# Lecture Notes: Reading an Interface on Adenylate Cyclase Through Substitutions

The target is a bacterial adenylate cyclase, possibly a single domain of it, and the binder is a 74-residue minibinder.

Target sequence: MTYIDITKIELSHDRLEKLLEQRLGNLDNKKLVAEIDQRIWDLYGEEWCVLFTDLAGFSKQAKDYGIIHFLQTIKESEKMFSPIIEKYDGFVVKSEGDSLIVIFRSPKKAIKCVVEMQYTSQKYNVDRPDVDQIHLCTGMGWGKILRIPGKTVDVFGEEVNFAAKLGEDTAKSGEILITERLAQNFPEVEQIDIVEFGSINSGKQKVFKAIY

Starting binder sequence: NELRDTAFRLLRVVFGDDFSDEVGSLEDLDRLARNGDLRSLVRSLARRRIGSDDPNENDIIFARYYARRTLESQ

Co-folded model of the target and the binder:
């Protein structure tokens, strides 16, 4: 480790990987593992709002109408959603087929972004045959996550996993599902409310739904 | 290389038979990384473990980090 490594605001992979190698070599020492984990979270933990999106029925449409239709739908969704994400200062962390991971500094901007995305997709679908429609499913969380810099930025954490489960596995078309932690700190956004909507993780995590 | 060996060992330790039944060797790991199936496998395994005490949240996070790093080395 040099002065350069510890004077930079943005931390390198090298510091993280040294801690992880020490951790891997000491897995039986639970106290040391917990201390290493705390240091990693102190160094790489940042508070973010996270948004997961998915397109309902997309895999079935790809099977039924072929790869060209699949790629056209991805391109249409990108044209529709990219300007909205940029407008609300979202940062696209990952784009994998029909799914997006977007992070925001401001939960208020994130909520506005996702509501506009839902309205835009619904407007797009008017007078289109079902095969051409874009059915947007969304899930959101808020909290401390590990943001790992690199060639591509990546995000990890329990809140990320909950938001992913809501957006990719739970939400139906048009739904905006919200983790318990985001709901507890839900921003004031005009004409947007939340209601309790069930639970995940065997009842351990309440789920909320935005009414927009 | 050392990155792939580390990823293989950690994924086996964290996910146990659920990982080992799919990936029996470093060659299997390399194949899954090259063909893009490794990311979806590890994501699925991590989701089955949400709320687990052993492996705990950090065990899962760091296993996913090494899987990601293996993919980036392709």

The structures and binding outcomes in these notes are all computed predictions; none has been measured.

## 1. Threonine 6 to phenylalanine, with tyrosine 66 to arginine

The starting design is the first parent. Its Thr6, on helix 1, only just reaches the target's Leu24. Its Tyr66, on helix 5, packs against the target's Leu20. The substitutions put a large aromatic ring at position 6 and a positive charge at position 66.

The Phe6/Arg66 form of the binder is predicted to grip the target far less tightly than the parent. Neither new side chain settles into a reliable modelled position, so no contacts can be assigned to them. One plausible inference is that a charged arginine is a poor replacement for an aromatic ring beside a greasy leucine, but the two substitutions were made together and their shares cannot be separated. The starting design remains the parent.

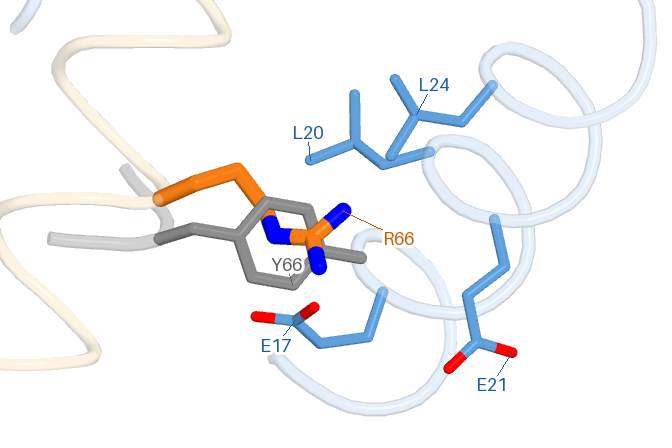
Tyrosine 66 to arginine, with the old side chain in gray, the new one in orange and the target's Glu17, Leu20, Glu21 and Leu24 in blue. The close-ups each come from a single predicted structure, whose polar contacts are dashed; some don't hold up in repeat predictions, and the text doesn't count them.

## 2. Leucine 10 to tyrosine, with tyrosine 66 to leucine

In the parent, Leu10 on helix 1 makes only marginal contact with the target's Leu24, while Tyr66 packs on the target's Leu20. This trial moves an aromatic residue into position 10 and places a smaller, purely greasy one at position 66.

For the binder in complex with the target, the Tyr10/Leu66 variant is predicted to be an affinity-enhancing change. Tyr10 now packs on the target's Leu24 and hydrogen-bonds to its Arg23, and Leu66 keeps the packing on Leu20. The likely reason is that tyrosine offers both a greasy ring and a polar group where the target presents one residue of each kind. The pair was tested only together, so neither substitution earns the credit alone. Both are carried forward in the new parent.

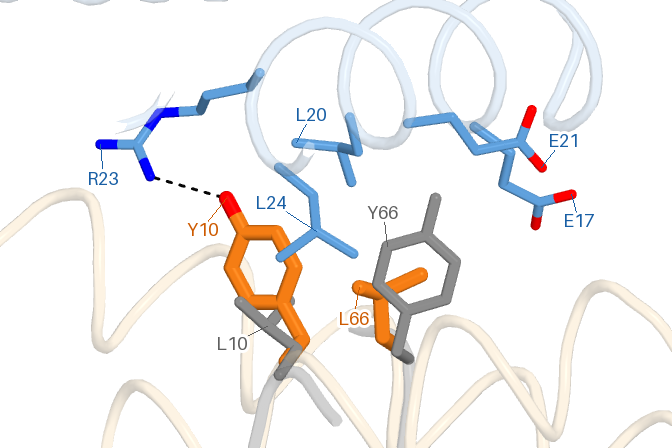
Leucine 10 to tyrosine and tyrosine 66 to leucine, shown with the target's Glu17, Leu20, Glu21, Arg23 and Leu24.

## 3. Glutamate 57 to isoleucine, with arginine 64 to isoleucine

Both positions lie on helix 5. The parent's Glu57 packs on the target's Glu158, despite their matching negative charges. Its Arg64 packs on the target's Phe156 and hydrogen-bonds to Asn161.

The Ile57/Ile64 variant shows essentially unchanged predicted binding. Ile57 still packs on Glu158, and Ile64 still packs on Phe156 but gives up the hydrogen bond to Asn161. Elsewhere, the binder's Arg47 loses its salt bridge with the target's Glu168, while the binder's Glu72 gains one with Lys94. Relief of the charge clash at position 57 may offset the lost polar contacts, though the pair cannot settle this. The parent is kept.

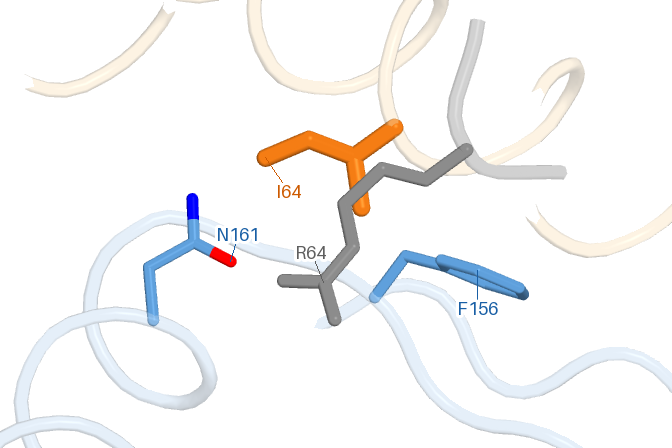
Arginine 64 to isoleucine, shown with the target's Phe156 and Asn161.

## 4. Leucine 3 to tyrosine

Leu3, near the start of helix 1, packs on the target's Glu17 in the parent. Tyrosine is bulkier and adds a polar hydroxyl.

The Tyr3 variant behaves in the predictions as a compromised binder. The new residue still packs on Glu17 and even gains a hydrogen bond to it. However, the binder's Tyr65 no longer packs on the target's His13, and packing by Arg39 and Arg47 is lost as well. A reasonable inference is that the extra bulk disturbs neighbouring contacts by more than one hydrogen bond repays. The parent is unchanged.

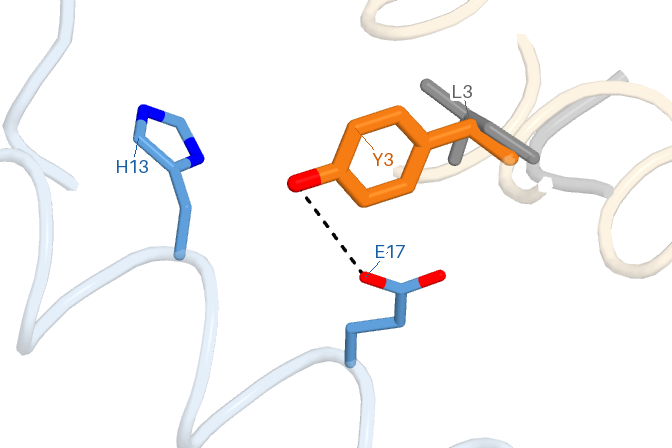
Leucine 3 to tyrosine, shown with the target's His13 and Glu17.

## 5. Arginine 68 to glutamate, with glutamate 72 to tyrosine

These residues sit toward the end of helix 5. In the parent, Arg68 forms a salt bridge with the target's Asp154 and packs on Phe156, with the like-charged Lys94 nearby. Glu72 lies close to Asp154, another negative charge.

Here is the call for Glu68/Tyr72: predicted binding is flat. Glu68 exchanges one salt bridge for another, now pairing with Lys94 while facing Asp154 as a like charge, and it still packs on Phe156. Tyr72 packs on the target's Thr152. With both charges present on the target here, either sign at position 68 can find a partner, which may be why little changes. The parent stays in place.

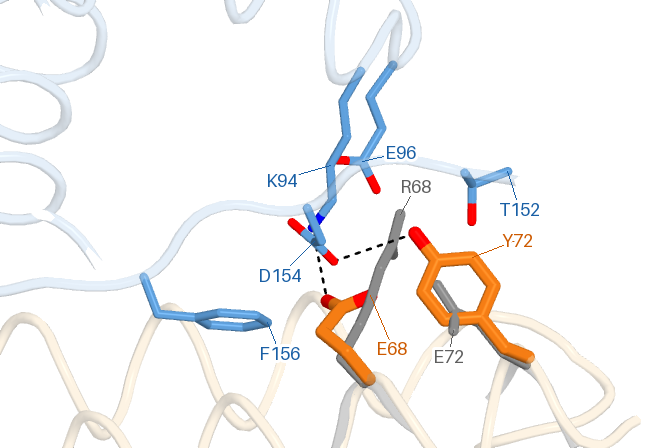
Arginine 68 to glutamate and glutamate 72 to tyrosine, shown with the target's Lys94, Glu96, Thr152, Asp154 and Phe156.

## 6. Arginine 69 to leucine

Arg69, on helix 5, is well occupied in the parent: it packs on and hydrogen-bonds to the target's His13, and it forms a salt bridge with Glu17. Leucine can offer none of that polar chemistry.

The Leu69 form of the binder is predicted to grip the target less tightly. The new side chain only grazes His13 and Glu17, and the binder's Tyr65 also loses its hydrogen bond to Glu17. The probable cause is the loss of a positive charge facing a negative one. The substitution is not carried forward.

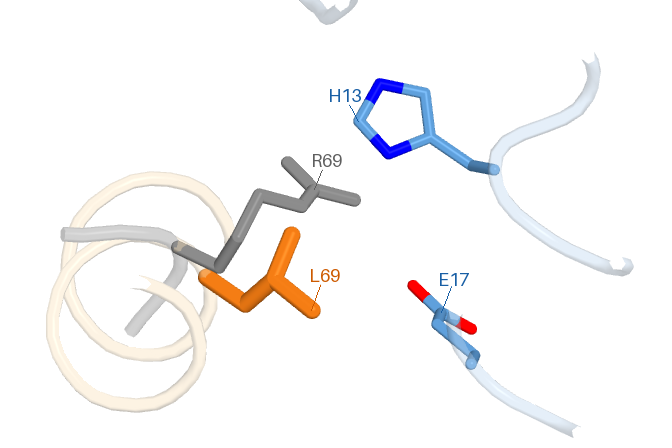
Arginine 69 to leucine, shown with the target's His13 and Glu17.

## 7. Glutamate 57 to arginine, with asparagine 58 to serine

In the parent, Glu57 packs on the like-charged Glu158 of the target. Its neighbour Asn58 hydrogen-bonds to the target's Asp37 and Trp41 and packs on Asp37.

For the binder in complex with the target, the Arg57/Ser58 variant is predicted to be a strongly affinity-reducing change. Arg57 gains a salt bridge with Glu158, but the smaller Ser58 makes only faint contact with Arg23 and Asp37, and both of asparagine's hydrogen bonds disappear. Their loss is a likely contributor, although this trial alone cannot divide the blame. The parent is retained.

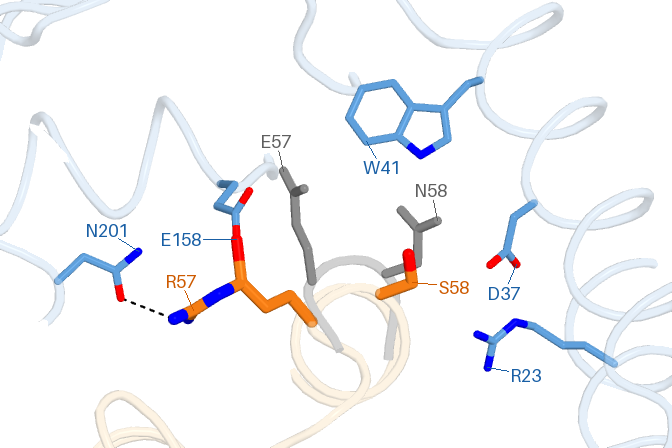
Glutamate 57 to arginine and asparagine 58 to serine, shown with the target's Arg23, Asp37, Trp41, Glu158 and Asn201.

## 8. Glutamate 57 to arginine

This is the previous trial's first substitution on its own, with Asn58 left intact. It again replaces a like charge beside the target's Glu158 with an opposite one.

The Arg57 variant shows poorer predicted binding, though the drop is smaller than when Ser58 accompanies it. Arg57 packs on Glu158 and forms the expected salt bridge, so the local contacts do not explain the loss. The comparison is still useful: arginine 57 is unfavorable by itself, and serine 58 appears to add a further cost. The parent does not change.

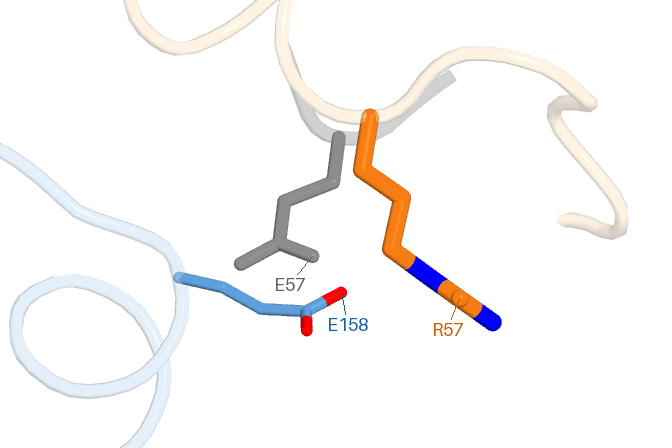
Glutamate 57 to arginine, shown with the target's Glu158.

## 9. Aspartate 59 to glutamate

Asp59, on helix 5, forms a salt bridge with the target's Arg23. Glutamate keeps the negative charge but has a longer side chain.

The Glu59 variant behaves in the predictions as a compromised binder. The salt bridge is gone, and Glu59 makes only slight contact with Arg23. Since the charge is the same, the difference in side-chain length is the likely reason. The parent keeps Asp59.

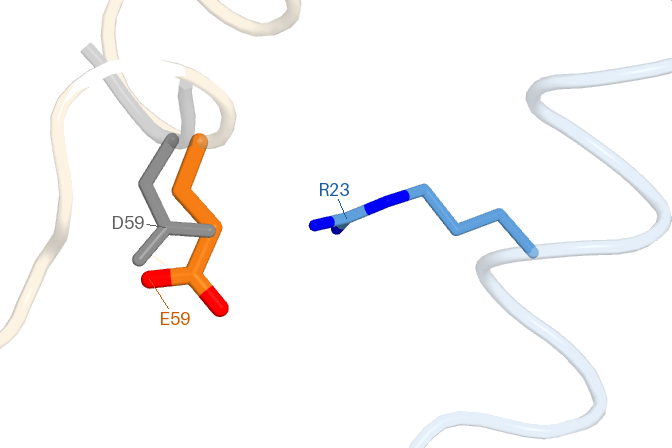
Aspartate 59 to glutamate, shown with the target's Arg23.

## 10. Phenylalanine 62 to tyrosine, with arginine 68 to tyrosine

Phe62, on helix 5, packs against the target's Leu20, Arg23, Ile40 and Leu146. Arg68 forms its salt bridge with Asp154 and packs on Phe156.

Here is the call for Tyr62/Tyr68: predicted binding is level with the parent. Tyr62 keeps all of phenylalanine's packing and adds contact with Asp37, including a hydrogen bond. Tyr68 retains the packing on Phe156 but loses the salt bridge. A gain at one position may balance a loss at the other, but the paired test cannot confirm it. Neither substitution is carried forward.

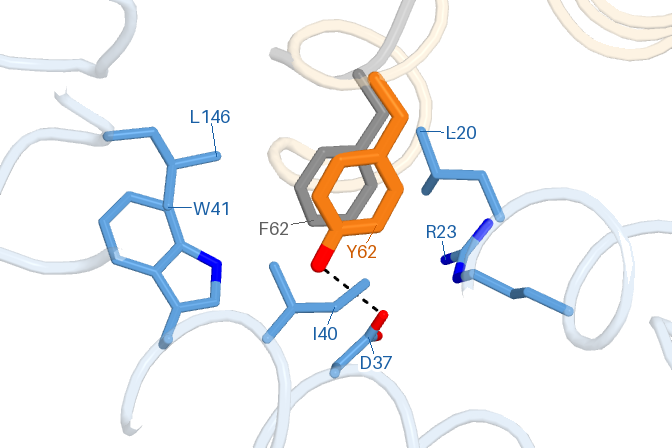
Phenylalanine 62 to tyrosine, shown with the target's Leu20, Arg23, Asp37, Ile40, Trp41 and Leu146.

## 11. Arginine 69 to serine

This trial returns to the arginine that contacts the target's His13 and Glu17. Serine is polar, but small and uncharged.

The Ser69 form of the binder is predicted to grip the target less tightly. Serine makes no lasting contact with the target, and the binder's Leu3 also stops packing on Glu17. Polarity alone seems insufficient here; the small side chain supplies neither arginine's reach nor its charge. Arg69 stays in the parent.

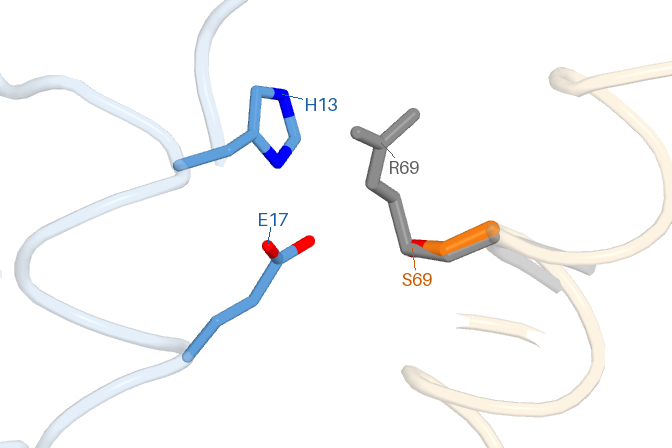
Arginine 69 to serine, shown with the target's His13 and Glu17.

## 12. Tyrosine 65 to leucine

Tyr65, on helix 5, has a broad set of contacts in the parent. It packs on the target's His13, Leu16, Glu17, Leu20, Ile148 and Phe156, and hydrogen-bonds to His13 and Glu17.

For the binder in complex with the target, the Leu65 variant is predicted to be a severely affinity-reducing change. Leucine still packs on Leu16, Ile148 and Phe156, but the other packing and both hydrogen bonds vanish. The inference is that greasiness alone does not suffice: the site also uses tyrosine's larger ring and its hydroxyl. The parent keeps Tyr65.

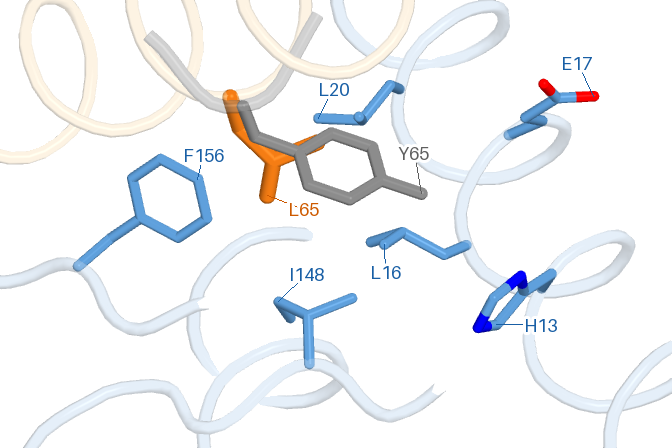
Tyrosine 65 to leucine, shown with the target's His13, Leu16, Glu17, Leu20, Ile148 and Phe156.

## 13. Arginine 64 to glutamine

Arg64 packs on the target's Phe156 and hydrogen-bonds to Asn161. Glutamine is shorter and uncharged but still polar.

The Gln64 variant shows better predicted binding. It preserves both the packing and the hydrogen bond. Elsewhere, the binder's Arg43 gains a salt bridge with the target's Asp169, while Arg39 and Arg47 each lose a packing contact. Glutamine evidently can do arginine's local job without its charge, but the contacts do not clearly show why it does better. Gln64 is carried forward, joining Tyr10 and Leu66 in the new parent.

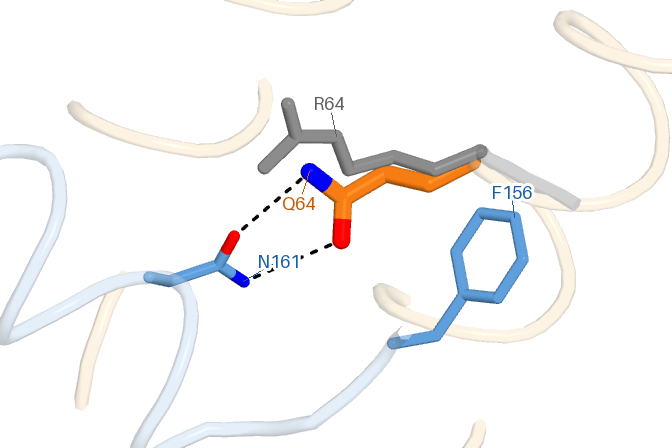
Arginine 64 to glutamine, shown with the target's Phe156 and Asn161.

## 14. Glutamate 57 to proline

Glu57 still packs beside the target's like-charged Glu158 in the new parent. Proline removes the charge and is often disruptive inside a helix.

The Pro57 variant behaves in the predictions as a binder equivalent to the parent. Proline still packs on Glu158, while small packing contacts by the binder's Val13 and Arg68 are lost. Removing the like charge may compensate for those losses. The parent retains Glu57.

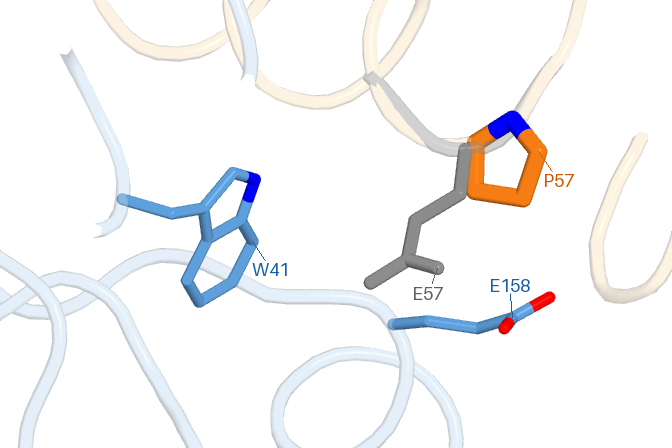
Glutamate 57 to proline, shown with the target's Trp41 and Glu158.

## 15. Arginine 69 to asparagine

Arg69 has the same partners as before, the target's His13 and Glu17. Asparagine can form hydrogen bonds but is shorter and neutral.

Here is the call for Asn69: predicted binding is down. The new side chain hydrogen-bonds to the target's Asp154 instead, abandoning His13 and Glu17. Several helix 1 residues gain packing, but the binder's Arg43 loses its salt bridge with Asp169. The new hydrogen bond probably does not make up for arginine's lost charge pairing. Arg69 remains in the parent.

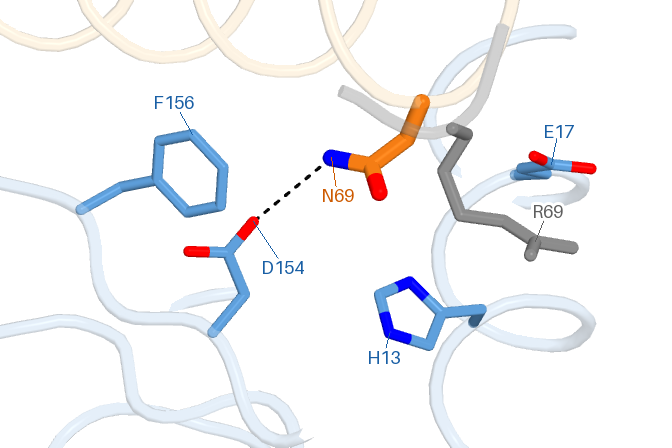
Arginine 69 to asparagine, shown with the target's His13, Glu17, Asp154 and Phe156.

## 16. Valine 13 to arginine, with proline 55 to alanine

Val13, on helix 1, packs on the target's Leu27. Pro55 lies in a loop and has no steady contact with the target.

The Arg13/Ala55 form of the binder is predicted to grip the target far less tightly. Yet Arg13 still packs on Leu27 and adds a salt bridge with the target's Asp28, and Ala55 touches nothing, as proline did. The binder's Arg43 does lose its salt bridge with Asp169, but the contacts do not adequately explain so large a fall. An effect of alanine on the loop's shape is possible, not shown. The parent is kept.

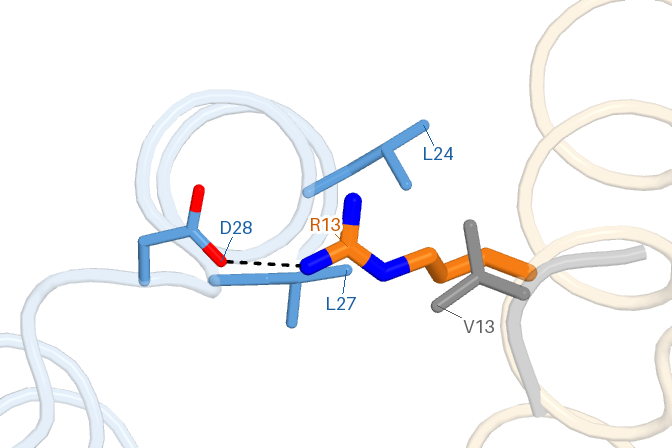
Valine 13 to arginine, shown with the target's Leu24, Leu27 and Asp28.

## 17. Asparagine 56 to aspartate

Asn56, in the loop before helix 5, makes only a glancing contact with the target's Arg23. Aspartate is similar in size but negatively charged.

For the binder in complex with the target, the Asp56 variant is predicted to be an affinity-neutral change. Asp56 sits near the target's Asp37, a like charge, and forms no salt bridge with Arg23. Because the original residue contributes little contact, there may be little to lose. The parent keeps Asn56.

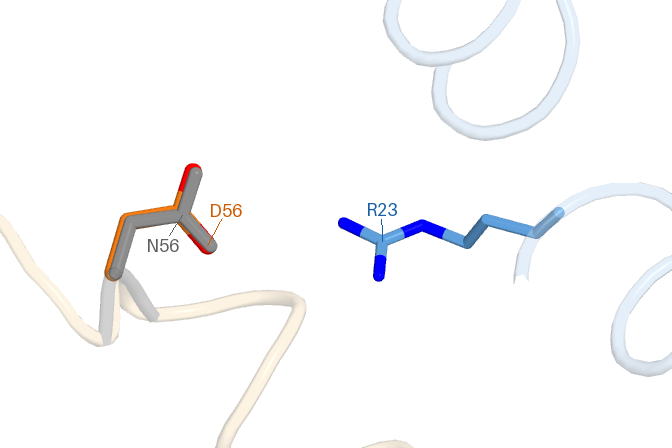
Asparagine 56 to aspartate, shown with the target's Arg23.

## 18. Glutamate 2 to arginine, with valine 13 to arginine

Glu2, at the start of helix 1, lies near the target's like-charged Glu21. Val13 packs on Leu27, and its replacement is the same one tried beside alanine 55.

The Arg2/Arg13 variant shows unchanged predicted binding. Arg2 packs on Glu21, and Arg13 again packs on Leu27 and pairs with Asp28. Replacing a like charge with an opposite one at position 2 could offset a cost at position 13, or arginine 13 may be harmless and alanine 55 the source of the earlier fall. The two trials cannot decide between these readings. The parent is unchanged.

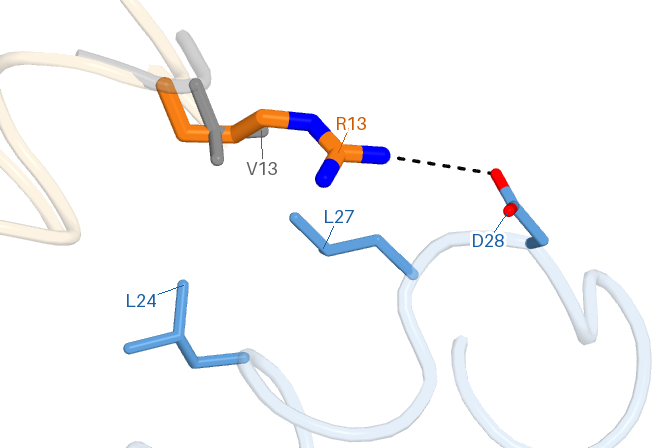
Valine 13 to arginine, shown with the target's Leu24, Leu27 and Asp28.

## The best design

The overall best is the parent that emerged from trial 13. It differs from the starting design by Tyr10, Gln64 and Leu66, and its predicted binding is far better than the start's.

Final binder sequence: NELRDTAFRYLRVVFGDDFSDEVGSLEDLDRLARNGDLRSLVRSLARRRIGSDDPNENDIIFAQYLARRTLESQ

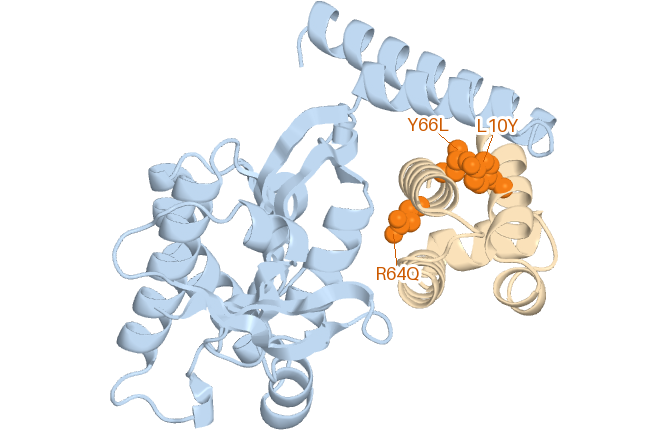
The whole final complex, with the target in pale blue, the binder in pale orange and the side chains that differ from the start as orange spheres.

## What this target wants from a binder

The predictions favor a fifth helix that combines aromatic packing with well-placed polar groups. Position 65 wants tyrosine, which covers the greasy patch around the target's Leu16, Leu20, Ile148 and Phe156 while also bonding to His13 and Glu17; leucine is not enough. Position 69 wants arginine for His13 and Glu17, since leucine, serine and asparagine are all predicted to weaken binding.

Nearby, aspartate suits position 59, where the longer glutamate loses Arg23. Asparagine looks valuable at position 58 for Asp37 and Trp41, though serine was tested only beside arginine 57. An aromatic residue at position 62 packs well, and tyrosine appears tolerable there, with the doubt that comes from a paired test. At position 64, glutamine is favored for keeping contact with both Phe156 and Asn161.

On helix 1, tyrosine 10 together with leucine 66 is favored for the surface around Leu20, Arg23 and Leu24, but their separate contributions are unknown. Leucine is preferred to tyrosine at position 3.

Other positions look more forgiving. Position 68 accepts different chemistry in paired tests, and position 56 tolerates aspartate. Position 57 tolerates proline, and isoleucine in a pair, but not arginine. That last case carries a general caution: a new salt bridge or hydrogen bond does not guarantee better predicted binding. The predictions advise against giving up the contacts of Tyr65, Arg69 or Asp59 to gain one elsewhere, and against combining arginine 13 with alanine 55, whose large joint cost remains unexplained.